Antibody variants against a Flavobacteriaceae lipocalin-like protein

A loop methionine, with glutamates close by on either side, marks this site on a lipocalin-like domain-containing protein from Flavobacteriaceae. The binder is an antibody Fv, with heavy (HC) and light (LC) chains each numbered sequentially. All structures and binding changes here are computed predictions, not experimental observations.

Target sequence: MKQICSFLTILLCISCGQKVKKEDLKHLNGYWEISEVEFPSGDKKQYEMSATVDYFEVSDMSGYRKKVQPLANSKYITSDDAEKFRLEPRQDAYIIMYQNEMSEWEEEIESLTDTRLILKNNEQIRYIYKRYEPLTLE

Starting binder: VH: QVQLVQSGAEVKKPGASVKVSCKAFGYISSQSQSHWVRQAPGQGLEWVGWIKPYNGETRYAQKFQGRVTMTRDTSISTAYMELSRLRSDDTAVYYCARVVHFPPTGFDSWGQGTMVTVSS VL: DIQMTQSPSSVSASVGDRVTIACQASQYIGSGLNWYQQRPGKAPQLLIYKASNLHSGVPSRFSGSGSGTDFTLTINSLQPEDFATYYCQQAVKTPLTFGGGTKLEIK

Here is the predicted structure of the unmutated complex.
């Protein structure tokens, strides 16, 4: 009886704990540094440091993403190049739906915490990010 | 890599219609629009419109609205552009073009072009 | 619609020369500008996207600059294969529009 209850509890916790929920989407906000790209073949590319990071801004299930170059004092070199998107629920996941006047594409949010983001595209390529916290100087 | 192969040249009379096909080979994003761009002899490039392969949604340049119809057949990875009520100034090479790179760039894949000649 | 004005319409140059081609948008487009090369009888090929990003496989002698309304394509040390027609294109608002083209001819 204890083994059956423990088994069911573990299964429920594993299933619930791995899915991205609507309240988790706030964690998308801010700066993300690419850490690894994993291909469907199993091949991986590792990244140590990058001069640029991805900035996401999300409000009311829509937002934009752009690359920025971090500077001291939480300042950034940025451009006008923002990719607009909407967040859409799809069955048991959340999808980032990007759109510009040339193309439309999507990524599944496979994992999202305060420190980790995994995006998967339609070609099954996984982009693994870690939280970037800008250094604050005097 | 992605290769776009278009149907062969067409000669038409004024008032007729033409339907050009564009078949995709290789890895393609199912979300990427198929764009159509034309080029009259000795002239520049002119965007006609796009179609989304996955749902058939379209957008056309205003000058072609009412005369152009874009369709697709996802089972054979083919997009179509039909232009009706042809006139002599529709004589052009018609290209299909796509953004196939991820993250997206510009039109990084183009068909070889289809010459459409409209003459009386 | 956003009009794209290219200049010059043609330029004669020698192998090894440096050439610049200008493109001006009729309204603000940020960095939403692409450059294409078209050789005679061929489809256009992407060179530069988002004003300054070199497309994969394009030689480093090509570069793009500018933002807002004024843009420049630069070709350093021309090669024989660079003699072609060049088009700018705004990617910000439909209808997507191209410049009139710049034909680069061998002197």
């Amino acid at each position: 009886m204890k083994q059956i209850c423990s088994f069911l509890t573990i299964l429920l916790c594993i299933s619930c704990g791995q899915k991205v929920k609507k309240e988790d989407l706030k964690h998308l906000n801010g700066y993300w540094e690419i850490s690894e790209v994993e291909f469907p073949s199993g091949d991986k590319k590792q990244y140590e440091m990058s001069a640029t990071v991805d900035y996401f801004e999300v409000s009311d299930m829509s937002g934009y993403r752009k690359k920025v170059q971090p500077l001291a004092n939480s300042k950034y070199i940025t451009s006008d190049d923002a990719e607009k998107f909407r967040l859409e629920p799809r069955q048991d996941a959340y999808i980032i739906m990007y759109q510009n006047e040339m193309s439309e594409w999507e990524e599944e949010i496979e994992s999202l915490t305060d420190t980790r983001l995994i995006l998967k595209n339609n070609e099954q390529i996984r982009y693994i990010y870690k939280r970037y916290e800008p250094l604050t100087l005097e | 890599q992605v290769q776009l192969v278009q149907s062969g040249a067409e000669v038409k009379k004024p008032g007729a219609s033409v339907k050009v096909s564009c078949k995709a080979f290789g890895y393609i994003s199912s979300q990427s629009q198929s764009h159509w761009v034309r080029q009259a002899p000795g002239q520049g490039l002119e965007w006609v419109g796009w179609i989304k392969p996955y749902n058939g949604e379209t957008r056309y340049a205003q000058k072609f609205q009412g005369r152009v119809t874009m369709t697709r057949d996802t089972s054979i990875s083919t997009a179509y552009m039909e232009l009706s009520r042809l006139r002599s100034d529709d004589t052009a090479v018609y290209y299909c073009a796509r953004v196939v790179h991820f993250p997206p760039t510009g039109f990084d894949s183009w068909g070889q072009g289809t010459m459409v000649t409209v003459s009386s | 619609d956003i009009q794209m004005t290219q200049s010059p319409s043609s330029v004669s140059a020698s192998v090894g020369d440096r050439v610049t081609i200008a493109c001006q948008a009729s309204q603000y487009i940020g960095s939403g500008l692409n450059w294409y090369q078209q050789r005679p009888g061929k489809a256009p090929q992407l060179l530069i996207y988002k004003a300054s990003n070199l497309h994969s496989g394009v030689p480093s002698r090509f570069s793009g600059s500018g933002s807002g309304t004024d843009f420049t394509l630069t070709i350093n040390s021309l090669q024989p294969e660079d003699f072609a027609t060049y088009y700018c294109q705004q990617a910000v608002k439909t209808p997507l529009t191209f410049g009139g083209g710049t034909k680069l001819e061998i002197k």

In the starting model, that methionine, target Met102, nestles among HC His35, Val99 and Phe107 and LC Gln89, Ala91 and Leu96. Each variant is made from, and compared with, the parent, meaning the best design so far.

1. What happens to binding with HC p.Lys52Arg and LC p.Gln89Thr? It is predicted to go down, so the parent stays. In the parent, HC Lys52 in CDR-H2 forms a salt bridge with target Glu104, and LC Gln89 in CDR-L3 rests against target Met102. Either fit may be disturbed, but the variant cannot be placed reliably, and neither mutation can be singled out.

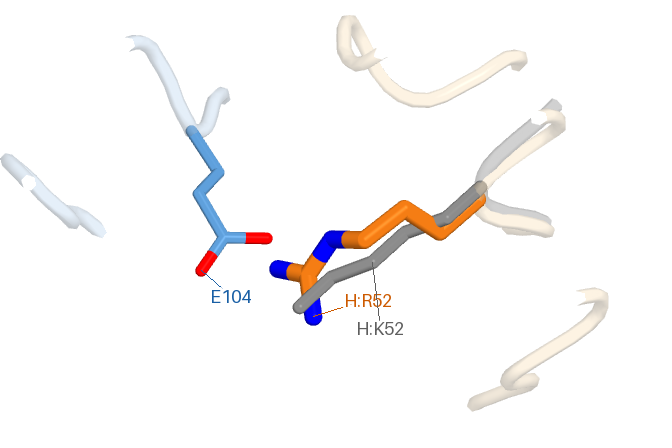
HC p.Lys52Arg is overlaid on the parent's pose, with the old side chain gray, the new one orange and target Glu104 blue. Only one of the repeated predictions is pictured each time, with dashes for its possible hydrogen bonds; the text goes by what most predictions agree on, which may be fewer bonds.

2. Is LC p.Val92Tyr a gain, a loss or a wash? A predicted wash, and it is not kept. Valine and tyrosine alike only graze target Glu101 from this CDR-L3 position. Nearby LC Thr94 adds a backbone hydrogen bond to that glutamate, without evident benefit.

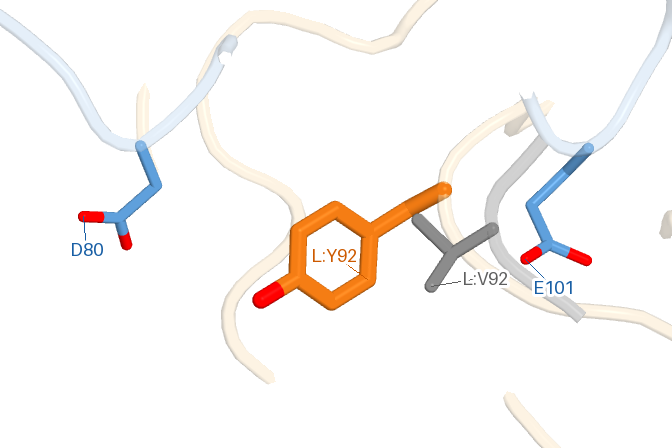
LC p.Val92Tyr is shown with target Asp80 and Glu101.

3. Which word fits binding with LC p.Ser31Glu and LC p.Val92Lys, stronger or weaker? Neither; it is computed to be about equal, and the parent stays. In CDR-L1, serine's hydrogen bond to target Asp81 gives way to a negative charge near that acid, while LC Lys92 merely brushes target Glu101. The contacts do not explain why the apparent repulsion costs so little.

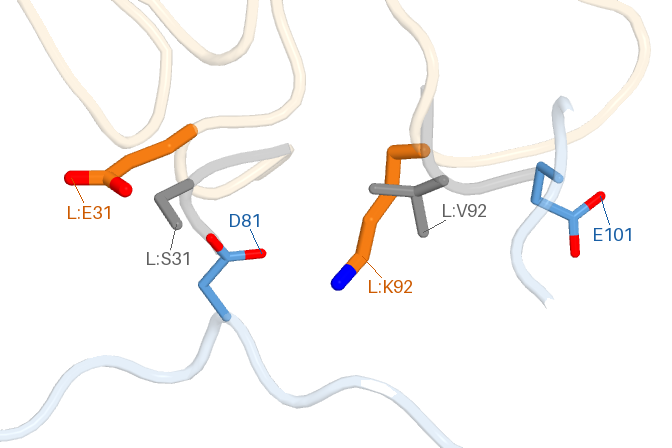
LC p.Ser31Glu and p.Val92Lys appear with target Asp81 and Glu101.

4. With HC p.His35Asp and LC p.Thr94Ile, is the complex more or less stable? Less stable, by prediction, so both are dropped. HC His35 in CDR-H1 touches target Met102 and hydrogen-bonds to its backbone, while LC Thr94 lies against target Glu101. Aspartate may suit the nonpolar methionine poorly, but the variant's arrangement is uncertain and isoleucine could also be responsible.

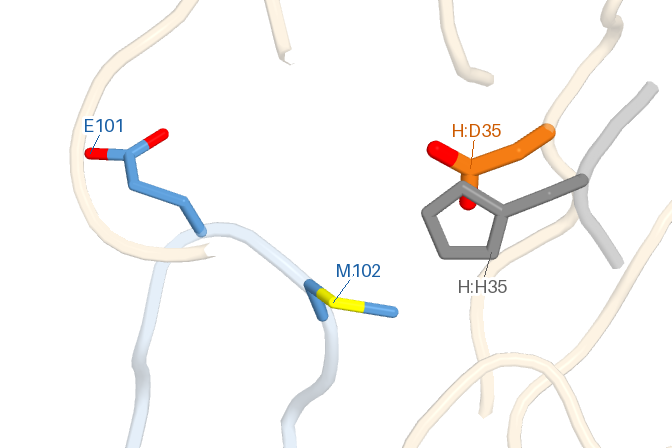
HC p.His35Asp is shown with target Glu101 and Met102.

5. Do LC p.Thr94Asn and LC p.Leu96Arg strengthen binding? No, predicted binding gets far weaker, and the parent stands. The original CDR-L3 residues contact target Glu101 and Met102, respectively. Replacing leucine with arginine plausibly buries a charge beside the methionine, although no dependable structure shows this and the mutations are not tested separately.

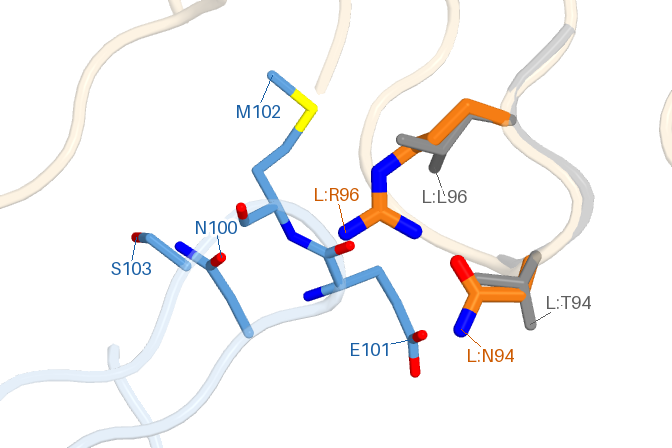
LC p.Thr94Asn and p.Leu96Arg are overlaid on the parent's pose beside target Asn100, Glu101, Met102 and Ser103.

6. What happens to binding in the LC p.Tyr28Asn variant? It is expected to stay put, and tyrosine is retained. The shorter asparagine loses this CDR-L1 position's hydrogen bond to target Asp80 and finds no lasting replacement, suggesting that the bond contributes little.

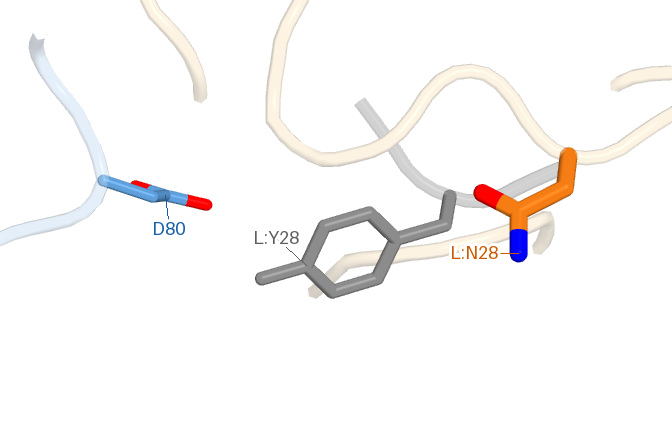
LC p.Tyr28Asn appears with target Asp80.

7. A quick check on HC p.Gln31Arg: gain, loss or wash? A predicted gain, making this variant the parent. The CDR-H1 glutamine only skims the target, whereas arginine lies against target Met97 and Glu104 and forms salt bridges with Glu104 and Glu106. Its reach and positive charge apparently outweigh any repulsion from target Arg86 and Arg90 nearby.

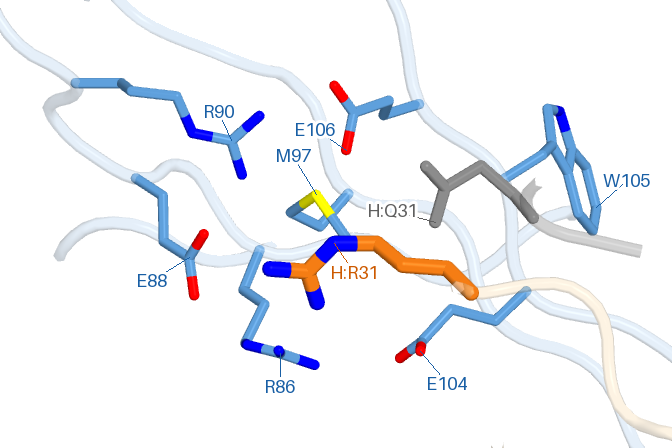
HC p.Gln31Arg is shown among target residues including Arg86, Arg90, Met97, Glu104 and Glu106.

8. Is binding stronger or weaker with LC p.Gly32Arg and LC p.Val92Lys? Stronger, as modelled, and both are carried forward. Where glycine has no lasting contact, LC Arg32 in CDR-L1 forms a salt bridge with target Glu83 and hydrogen-bonds to the backbone of target Ala82. LC Lys92 hardly meets target Glu101, though LC Thr94 gains a backbone hydrogen bond to it. The contacts point toward arginine, but the result belongs to the pair.

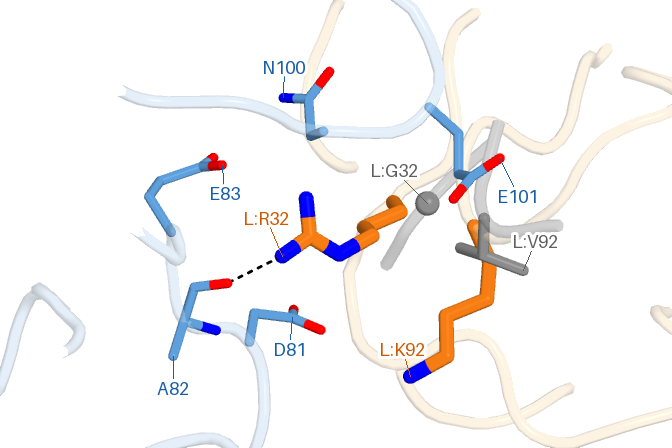
LC p.Gly32Arg and p.Val92Lys appear with target Asp81, Ala82, Glu83, Asn100 and Glu101.

9. If HC p.Gln33Arg and HC p.Arg59Trp go in, is the complex more or less stable? It is predicted to be more stable, and both join the parent. In CDR-H1, HC Gln33 touches target Ser103 and hydrogen-bonds to the Glu104 backbone. Arginine there hydrogen-bonds to the backbones of target Asn100 and Glu101, lies along Met102 and Ser103, and pairs with the charge of Glu104. HC Lys52 also settles against that glutamate. Meanwhile, tryptophan in CDR-H2 gives up a salt bridge to target Glu101, and LC Lys50 loses its bridge to target Glu83. The broader hold on the loop may outweigh these losses, though the mutations' separate shares are unknown.

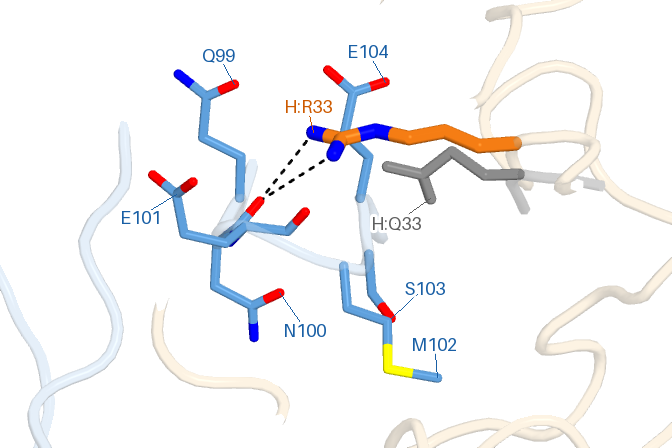
HC p.Gln33Arg is shown with target Gln99 through Glu104.

10. Do HC p.Arg31Lys and HC p.Phe102Gln strengthen binding? No, computed binding stays about the same, and neither is kept. Lysine leaves target Met97 but still touches Glu104 and forms a salt bridge with Glu106. In CDR-H3, glutamine preserves phenylalanine's contact with target Trp105 and hydrogen-bonds to the Asn122 backbone. Both may be adequate substitutes, or their effects may cancel.

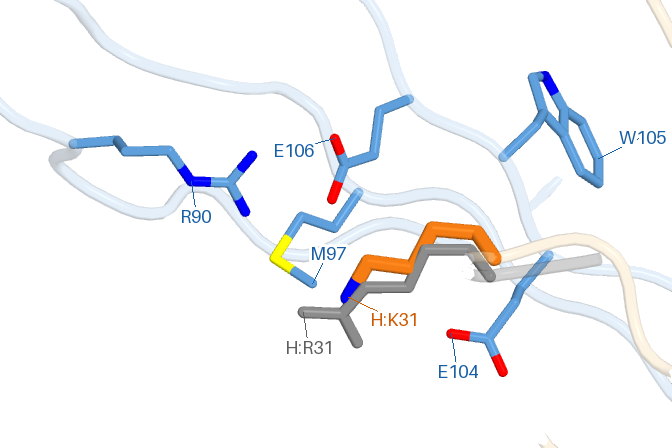
HC p.Arg31Lys appears with target Arg90, Met97, Glu104, Trp105 and Glu106.

11. What does LC p.Ser31Gly do to binding? Predicted binding holds level, so serine stays. Its backbone and side-chain hydrogen bonds to target Asp81 disappear, leaving only a glancing contact. Such bonds may offer little net benefit where water can replace them.

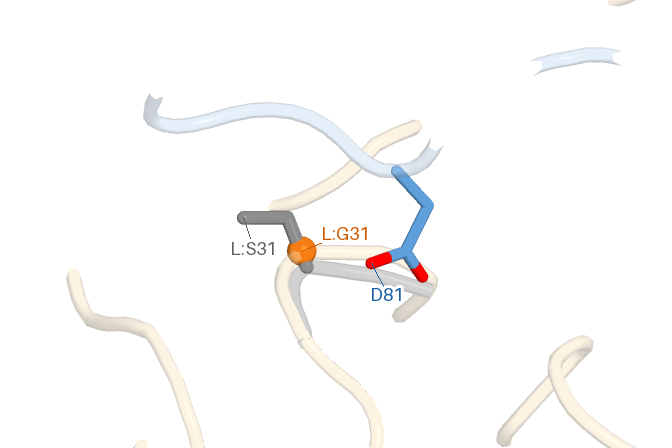
LC p.Ser31Gly is shown with target Asp81.

12. Gain, loss or wash for HC p.Arg33Leu? A computed loss, so arginine remains. Leucine still touches target Ser103 but loses the Met102 contact, the hydrogen bonds to the loop backbone and the Glu104 salt bridge. HC Tyr54 also stops packing against target Glu104, and LC Thr94 loses its hydrogen bonds to target Glu101, although LC Lys50 regains target Glu83. Nonpolar bulk seems a poor substitute for a long, charged hydrogen-bond donor here.

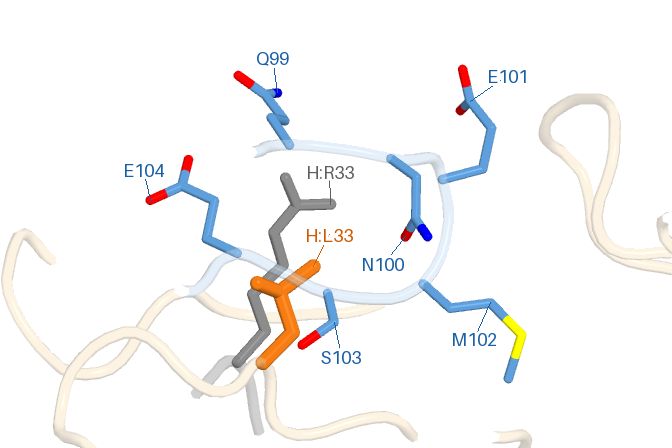
HC p.Arg33Leu appears with target Gln99 through Glu104.

13. Which describes binding with HC p.Pro104Lys, stronger or weaker? Weaker, in the prediction, and proline is kept. This CDR-H3 proline sits against target Ser103 and Trp105. Lysine holds the tryptophan contact and gains a backbone hydrogen bond to target Asn100, but leaves Ser103; the bridge from LC Lys50 to target Glu83 also returns. Since the new bonds do not compensate, proline's compact fit or its stiffening of the loop probably matters.

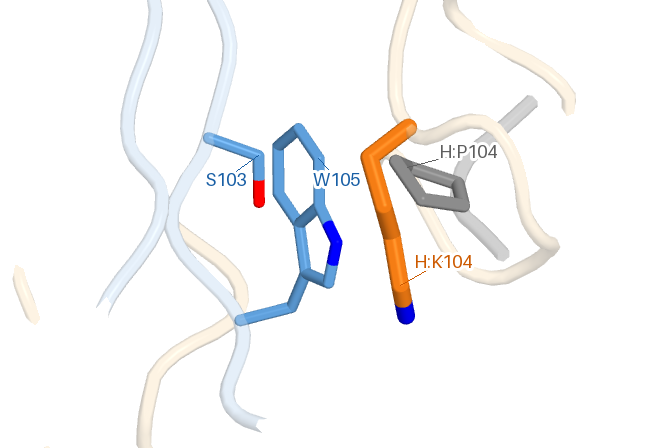
HC p.Pro104Lys is shown with target Ser103 and Trp105.

14. If HC p.Phe102Asn goes in, is the complex more or less stable? About equally stable, as modelled, so the parent is unchanged. Asparagine keeps the contact with target Trp105, touches Asn121, and adds hydrogen bonds with Asn121, Asn122 and the Glu106 backbone. These may only repay the cost of shedding water and losing the aromatic ring.

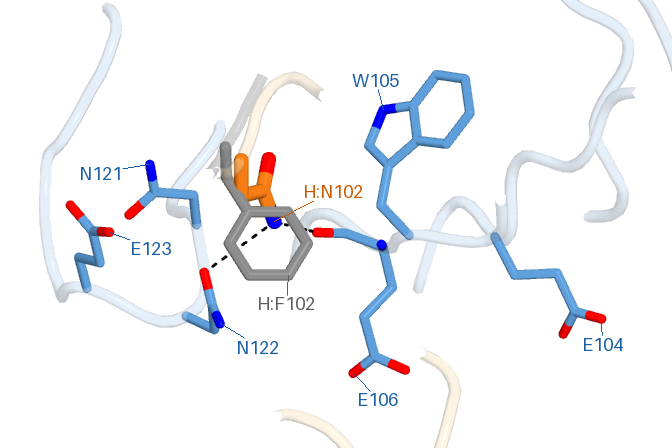
HC p.Phe102Asn appears among target residues including Trp105, Glu106, Asn121 and Asn122.

15. Does LC p.Arg32Glu strengthen binding? No, it is predicted to weaken it, and arginine stays. In the parent, LC Arg32 forms salt bridges with target Asp81 and Glu83 and hydrogen-bonds to the Ala82 backbone. Glutamate forfeits these and brings a negative charge near Asp81, a likely reason for the decline. HC Arg31 also loses its packing against target Glu104, while LC Lys50 recovers its bridge to target Glu83.

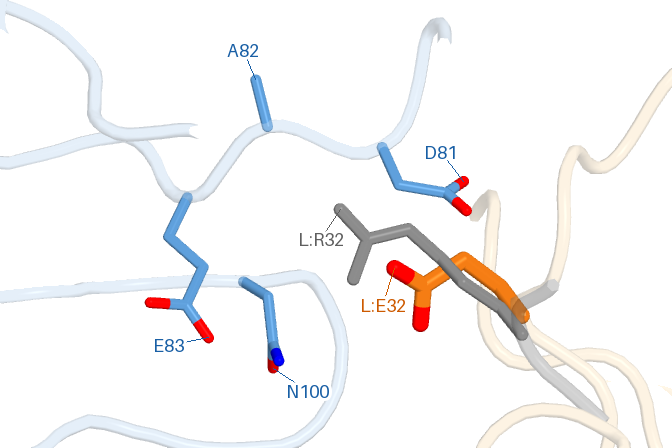
LC p.Arg32Glu is shown with target Asp81, Ala82, Glu83 and Asn100.

The best design overall is variant 9, carrying HC p.Gln31Arg, p.Gln33Arg and p.Arg59Trp with LC p.Gly32Arg and p.Val92Lys. Its predicted binding is far better than the starting binder's, with moderate confidence in the modelled interface.

Final binder: VH: QVQLVQSGAEVKKPGASVKVSCKAFGYISSRSRSHWVRQAPGQGLEWVGWIKPYNGETWYAQKFQGRVTMTRDTSISTAYMELSRLRSDDTAVYYCARVVHFPPTGFDSWGQGTMVTVSS VL: DIQMTQSPSSVSASVGDRVTIACQASQYIGSRLNWYQQRPGKAPQLLIYKASNLHSGVPSRFSGSGSGTDFTLTINSLQPEDFATYYCQQAKKTPLTFGGGTKLEIK

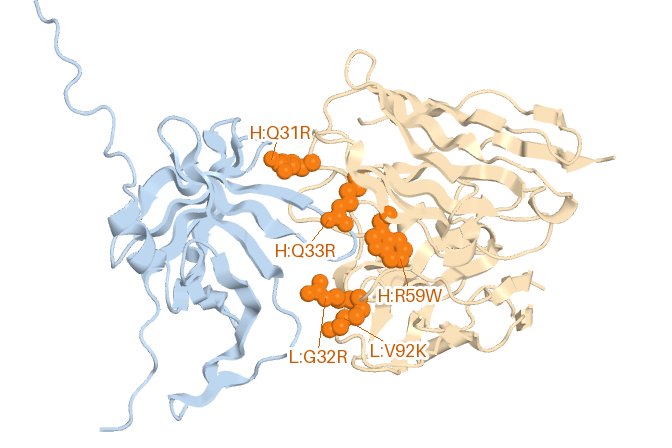
The whole final complex shows the target in pale blue, the binder in pale orange and side chains that differ from the start as orange spheres.

What does this target want from a binder? The predictions favor a largely nonpolar pocket for target Met102, lined by HC His35, Val99 and Phe107 and LC Ala91 and Leu96. Around it, they favor long, positive side chains that reach the target's acids: HC Arg33 at Glu104 and the neighboring loop backbone, HC Arg31 (or perhaps lysine) near Glu104 and Glu106, and LC Arg32 at Asp81 and Glu83. Beside target Trp105, they prefer proline to lysine at HC position 104, while HC position 102 accepts an aromatic ring or an amide.

They disfavor an acid at LC position 32, leucine at HC position 33 and, more tentatively, new charges at HC His35 or LC Leu96. HC Lys52 and LC Gln89 and Thr94 look safest left alone, on the evidence of paired mutations. Gaining or losing hydrogen bonds at LC positions 28 and 31 or HC position 102 makes little predicted difference.